Helical minibinder design against mitochondrial phosphatidate cytidylyltransferase

A tryptophan on a loop, beside a stretch of largely nonpolar helices, marks this site on the mitochondrial phosphatidate cytidylyltransferase of flowering plants (Mesangiospermae). Every structure and binding effect described here is computed, and none is measured.

Target sequence: MQAATAAELAGPLLDLLPPVDFCCAYGSTLLHARPDKSSMVDYILGVADPVQWHSENLQRNPGHYSSWMARLGSGAVTGLADHVGVGVYFNPFVEWRDKRIKYGVVGMKNLAFDILTWDKFYLCGRLQKPVHVLVDNWDIRKVNTVNLEMATSASLLLLPAEFSEHDLYAKICSLSYMGDLRMLFAEDKDKVKKIVDGSFQSFQLMYRPLLQEYISEGR

Starting minibinder, 86 residues: MDLKEIFEKTLRFFQSIASSSSDPRDRFYLRKFFRRVTRAVDVLQEFFSLSPSERRELFRHALKKVAFVVFLFKEKQKKEEEEEEE

In the starting model, the binder's third helix lays K65, V66 and V69 against that tryptophan, target W118, and continues past target L158 and M178. Its second helix runs from target L116 and V143 to the acidic residues E213 and E217. Mutations always refer to the binder. Each variant is made from and compared with the incumbent, the best design so far.

1. The F73M, K74S, E80R variant's predicted affinity for the target falls sharply. In the incumbent's third helix, F73 nestles among target L158, S174, L175 and L184, K74 leans on target L158, and E80 forms a salt bridge with target K189. The variant cannot be placed reliably, so its contacts are unknown. Removing the aromatic ring and putting a positive charge near a lysine are both plausible costs.

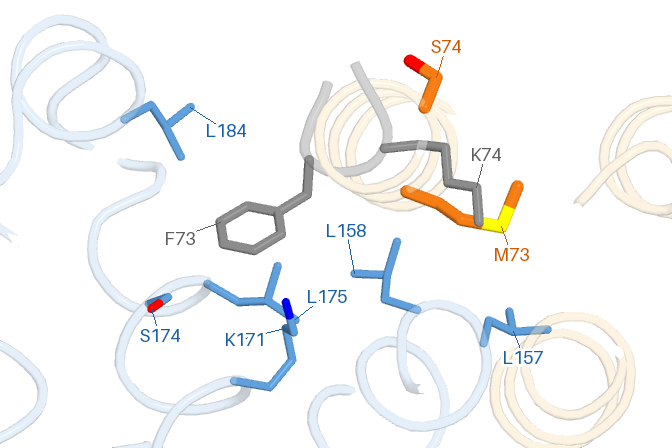
F73M and K74S are laid onto the earlier pose near target L158, L175 and L184, with old side chains gray, new ones orange and target residues blue. Here and below, any dashes link polar atoms that lie close in one sampled model; the text goes by what most predictions agree on, which may be fewer bonds.

2. Scoring K32M with Q77P suggests poorer binding to the target. Binder K32, in the second helix, pairs with target E213 and rests against Y214. Binder Q77, in the third, hydrogen-bonds to target K171 and the backbone of L158. No dependable pose emerges, but methionine cannot keep the salt bridge, and proline lacks the side-chain amide and tends to disrupt helices.

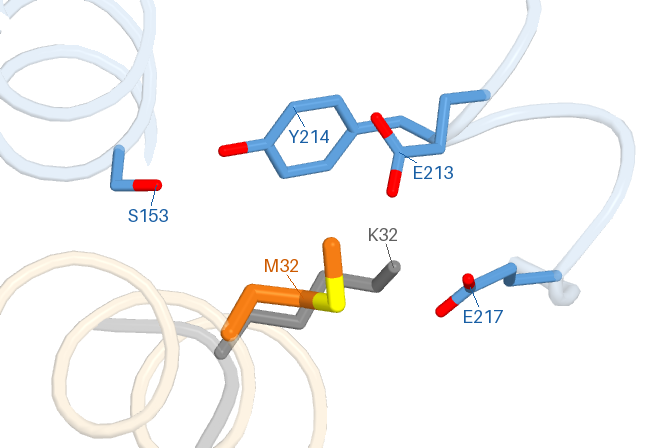
K32M is shown with target S153, E213, Y214 and E217.

3. Predicted affinity for R25Q with A40L is severely compromised. Both positions lie in the second helix, where R25 touches target A161 near the like-charged R219, and A40 faces target L116. Leucine may crowd a space that suits alanine, although the variant's placement is too uncertain to show this and neither mutation is tested alone.

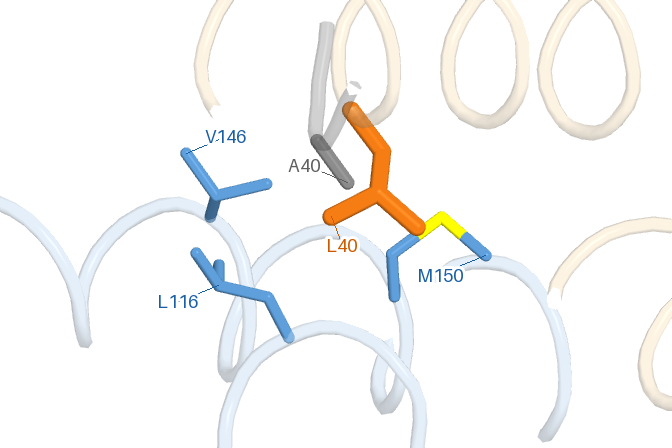
A40L is shown with target L116, V146 and M150.

4. The F47Y, V66F, E84D variant's computed affinity is roughly maintained, and the incumbent stays. At the end of the second helix, Y47 keeps the contact with target W138 but trades V143 for A112. Binder V66 meets only target W118, whereas F66 also reaches S153, A154 and L157. Binder position 84 makes no lasting contact in either form. The larger side chains appear to fit, but the wider contact brings no net gain in this combination.

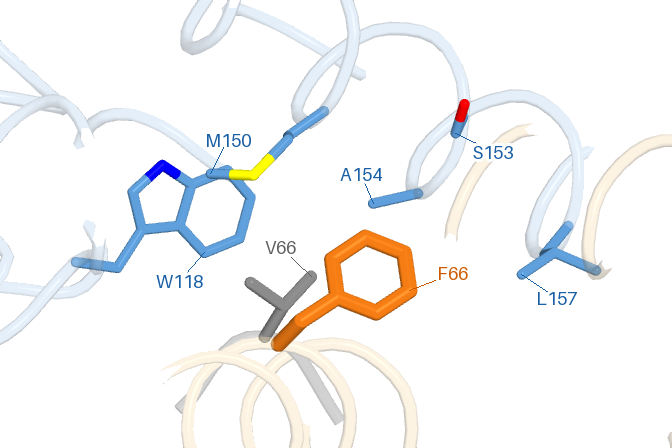
V66F is shown with target W118, S153, A154 and L157.

5. Scoring F47M with A62I suggests essentially unchanged binding, so neither is kept. Like the tyrosine before it, binder M47 touches target W138 and A112 and leaves V143. In the third helix, I62 meets target T117 just as alanine does. Position 47 seems not to need an aromatic ring, and the extra bulk at 62 finds no new partner.

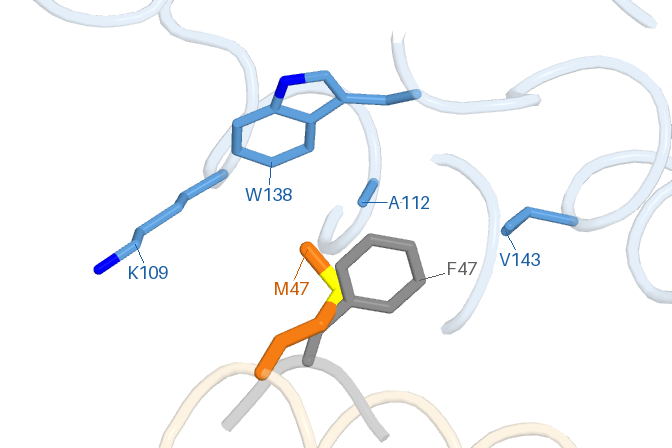
F47M is shown with target A112, W138 and V143.

6. Modelled affinity for K32R with Q77N is severely compromised. Both mutations are conservative, yet the variant has no trustworthy pose. Arginine keeps the charge that binder K32 offers target E213 but changes its shape and reach. Asparagine keeps the amide that binder Q77 offers target L158 and K171, on a chain one carbon shorter. The likely lesson is that geometry matters at one or both positions.

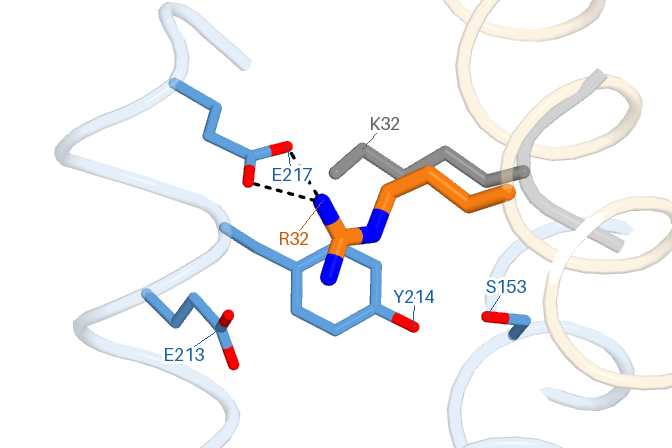
K32R is shown with target E213, Y214 and E217.

7. The A40M, V69L, K74L variant's predicted affinity decreases. In the incumbent, A40 faces target L116, V69 sits among target W118, F121 and M178, and K74 lies along target L158. The new contacts cannot be assigned with confidence. This is another loss involving a larger residue at binder position 40, which is consistent with crowding, but either leucine could also be responsible.

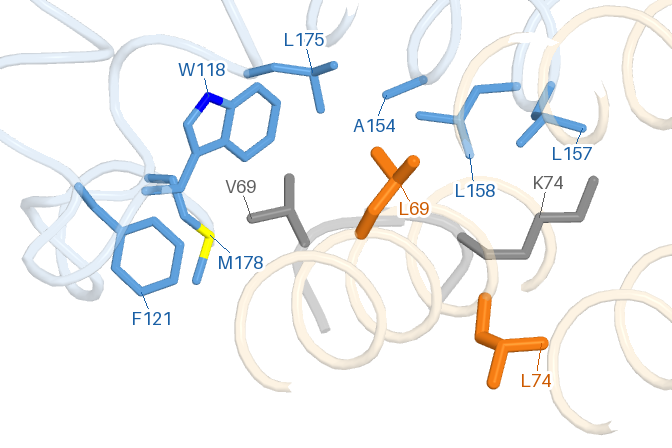
V69L and K74L are laid onto the earlier pose near target W118, F121, L158 and M178.

8. Scoring R36L suggests better binding to the target, and this variant becomes the incumbent. In the middle of the second helix, R36 lies against target E149 and forms a salt bridge with E213. Leucine gives up the bridge, keeps target E149 and adds M150, so a nonpolar side chain probably suits this spot better than a charge does. Elsewhere, binder D26 and L30 reach target L157, and binder F33 reaches target W118. Binder F47, A62 and V66 lose touch with target W138, T117 and W118, respectively.

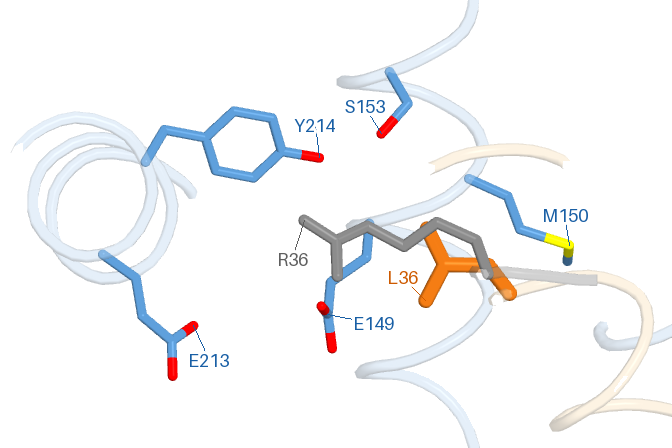
R36L is shown with target E149, M150 and E213.

9. Expected affinity for R25Y, F28Y and F48H together is about unaltered, and the incumbent stands. Binder Y25 removes a positive charge beside target R219 and hydrogen-bonds to the backbone of G218. Binder F28 only grazes target Y214 and E217, whereas Y28 settles against both and hydrogen-bonds to E217. In the loop after the second helix, H48 keeps target K109 but loses A112 and W138. Gains at one end may offset losses at the other, or all may matter little.

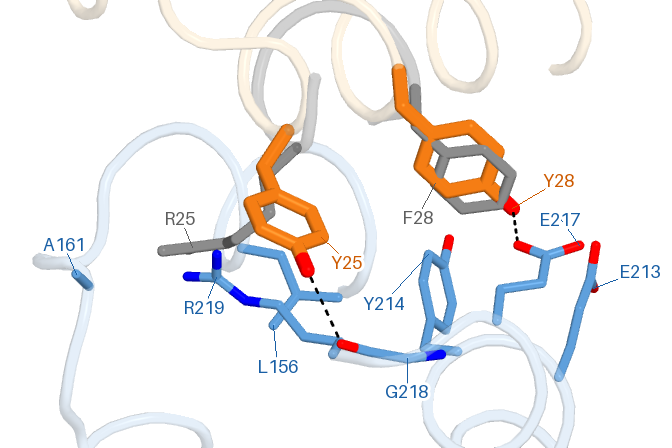
F28Y and R25Y are shown with target Y214, E217, G218 and R219.

10. The R25M, Y29R, L44P variant's computed affinity decreases. Binder M25 stays against target R219. Binder Y29 covers target L156, L157 and R219, while R29 keeps only L156 of these and hydrogen-bonds to the backbone of target L156, L159 and P160. Binder L44 fits against target A112, F113 and L116, but P44 holds none of them, and the pose shifts. Lost nonpolar contact and a proline within the second helix probably outweigh the new hydrogen bonds.

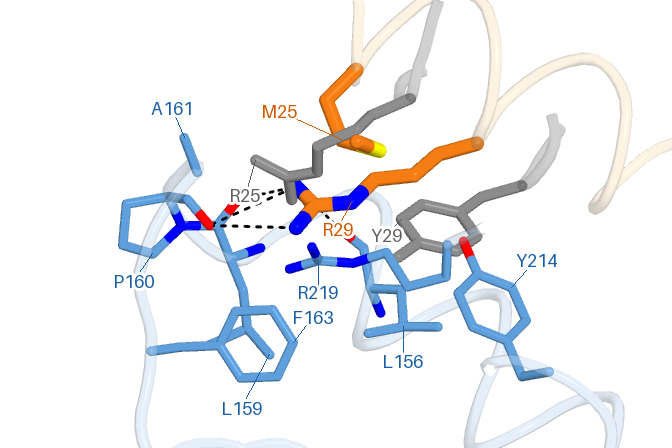
Y29R and R25M are shown with target L156, L159, P160 and R219.

11. Scoring R35K with E84K suggests better binding, and both are carried forward in the new incumbent. Neither position holds a steady contact with the target, before or after. Elsewhere, binder Y29, F33 and V43 gain target S153, L157 and V143, respectively. Binder D26 and L30 leave target L157, and binder F33 leaves target W118. These rearrangements do not clearly explain the improvement.

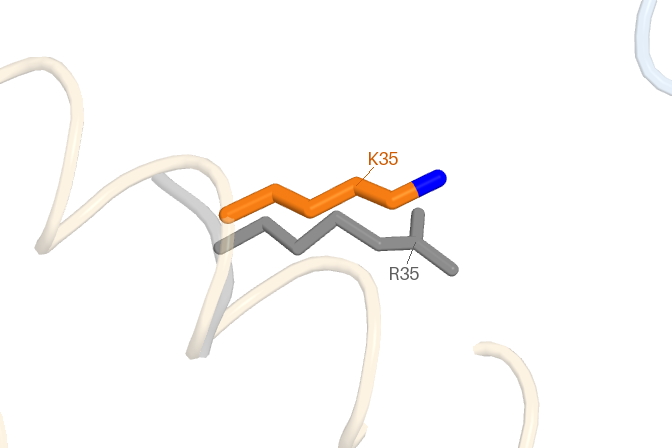
R35K is shown with no target residue near enough to draw.

12. Predicted affinity for K32D is compromised. In this incumbent, K32 rests on target Y214 and pairs with E217. Aspartate instead hydrogen-bonds to target S153 and Y214, and the binder moves. With only one mutation involved, a reasonable inference is that a short, negative side chain is a poor match for this acidic edge. Charge may not be the whole story, since the earlier variant containing K32R also loses.

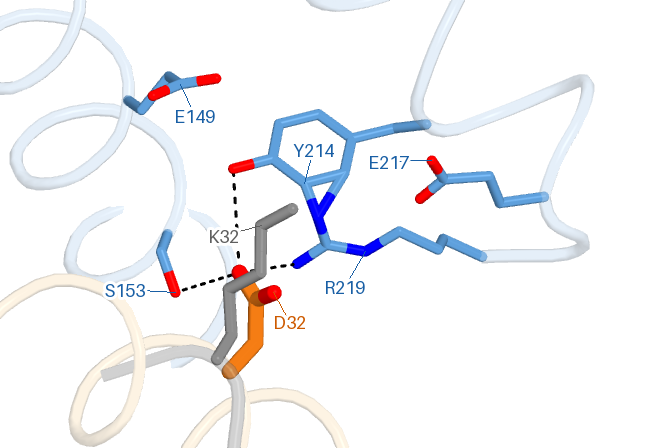
K32D is shown with target S153, Y214 and E217.

13. The Q77I variant's modelled affinity drops steeply. Binder Q77 hydrogen-bonds to target K171 and the backbone of L158, whereas isoleucine makes no persistent contact, and the pose changes. Glutamine appears to tether this end of the third helix in the incumbent's pose. The losses in the variants carrying Q77P and Q77N fit a need for both its polar tip and its length.

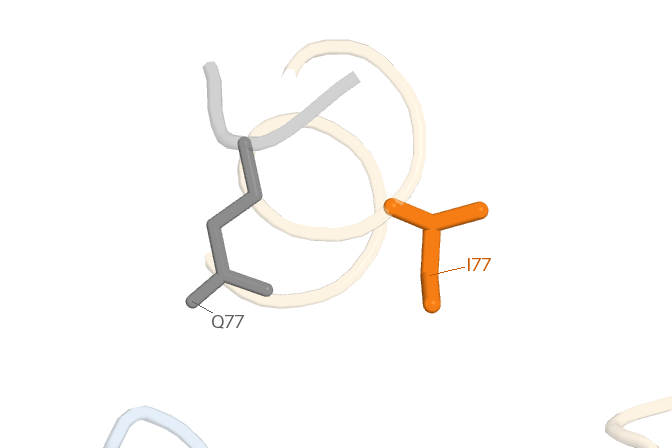
Q77I is shown with the old binder laid onto the new pose and no target residue near enough to draw.

14. Scoring L44Y, E57R and K65M together suggests better binding, and the variant takes over as incumbent. Binder Y44 retains leucine's contacts with target F113 and L116, adds A112 and hydrogen-bonds to the backbone of K109. In the third helix, E57 has no steady partner, but R57 lies against target F113 and forms a salt bridge with D119. Binder M65 stays on target W118, exchanging lysine's contacts with D119 and F121, including a backbone hydrogen bond, for T117 and M150. Plausibly, arginine takes over the acidic partner while methionine better suits the surface around the tryptophan. The pose also shifts, and no single mutation can be given the credit.

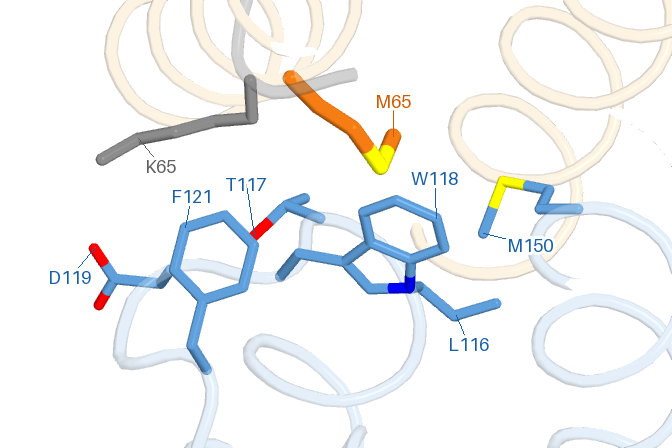
K65M is shown with target T117, W118, D119, F121 and M150.

15. Computed affinity for D26V with F47I is severely compromised. Early in the second helix, D26 sits against target L157, which V26 only brushes. Binder I47 keeps target W138 but loses V143. That loss alone is a weak explanation, because the variants with tyrosine or methionine at 47 also lose it and hold level, though both pick up target A112. Valine and isoleucine branch close to the backbone and may sit less well in this helix, but the contacts do not account for the size of the drop.

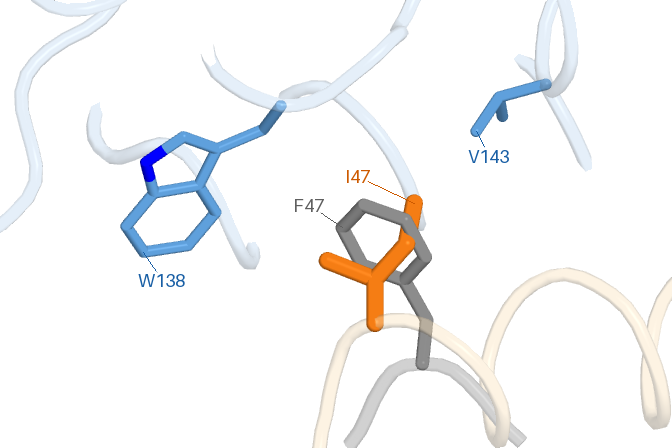
F47I is shown with target W138 and V143.

16. The V43D, F48K variant's predicted affinity is approximately maintained, and the incumbent is retained. Binder V43 fits against target L116 and V143, while D43 merely skims target L116 and V146. Binder K48 keeps target K109 but gives up A112 and W138, and binder E54 loses its salt bridge to target K109. Binder F47 gains target K109 and A112, which may compensate and help explain why this end of the interface tolerates charged replacements.

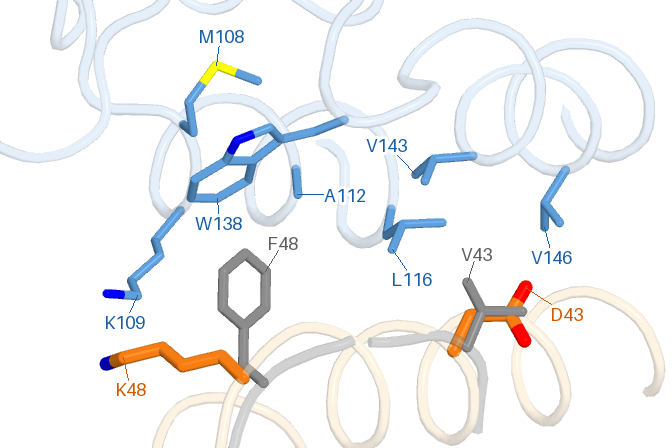
F48K and V43D are shown with target K109, A112, L116, W138 and V143.

The best design overall is variant 14, which carries R35K, R36L, L44Y, E57R, K65M and E84K. It is predicted to bind far better than the starting design, and its interface is modelled with confidence.

Final sequence: MDLKEIFEKTLRFFQSIASSSSDPRDRFYLRKFFKLVTRAVDVYQEFFSLSPSERRRLFRHALKMVAFVVFLFKEKQKKEEEEKEE

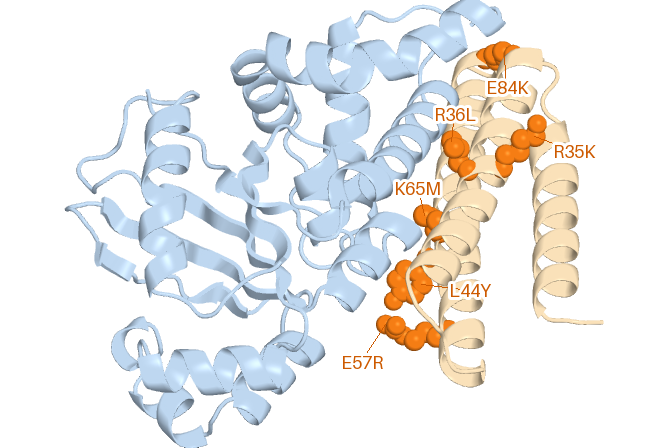
The whole final complex is shown with the target pale blue, the binder pale orange and the side chains that differ from the start as orange spheres.

The predictions favor a nonpolar centre over target W118, M150 and A154, supplied by binder F33, L36, M65, F68 and V69. Leucine at 36 has the clearest support, since it helps as a single mutation. Beside that centre, a tyrosine at binder 44 covers target F113 and L116 while bonding to the backbone of K109, and an arginine at binder 57 pairs with target D119. These are favored as a set with M65. Binder Y29, L30 and F73 cover target L157.

At the edges, the predictions favor lysine at binder 32, facing target E213 and E217, and glutamine at binder 77. The evidence for Q77 comes from earlier poses, because in the final model it has no steady contact and binder K76 bonds to the nearby target backbone. Binder positions 43 and 48 appear tolerant, and 47 accepts phenylalanine, tyrosine or methionine. The clearest things to avoid are aspartate at 32 and isoleucine at 77. On the weaker evidence of combined mutations, the predictions also disfavor prolines in the contact helices, larger residues in place of A40, and valine at 26 paired with isoleucine at 47.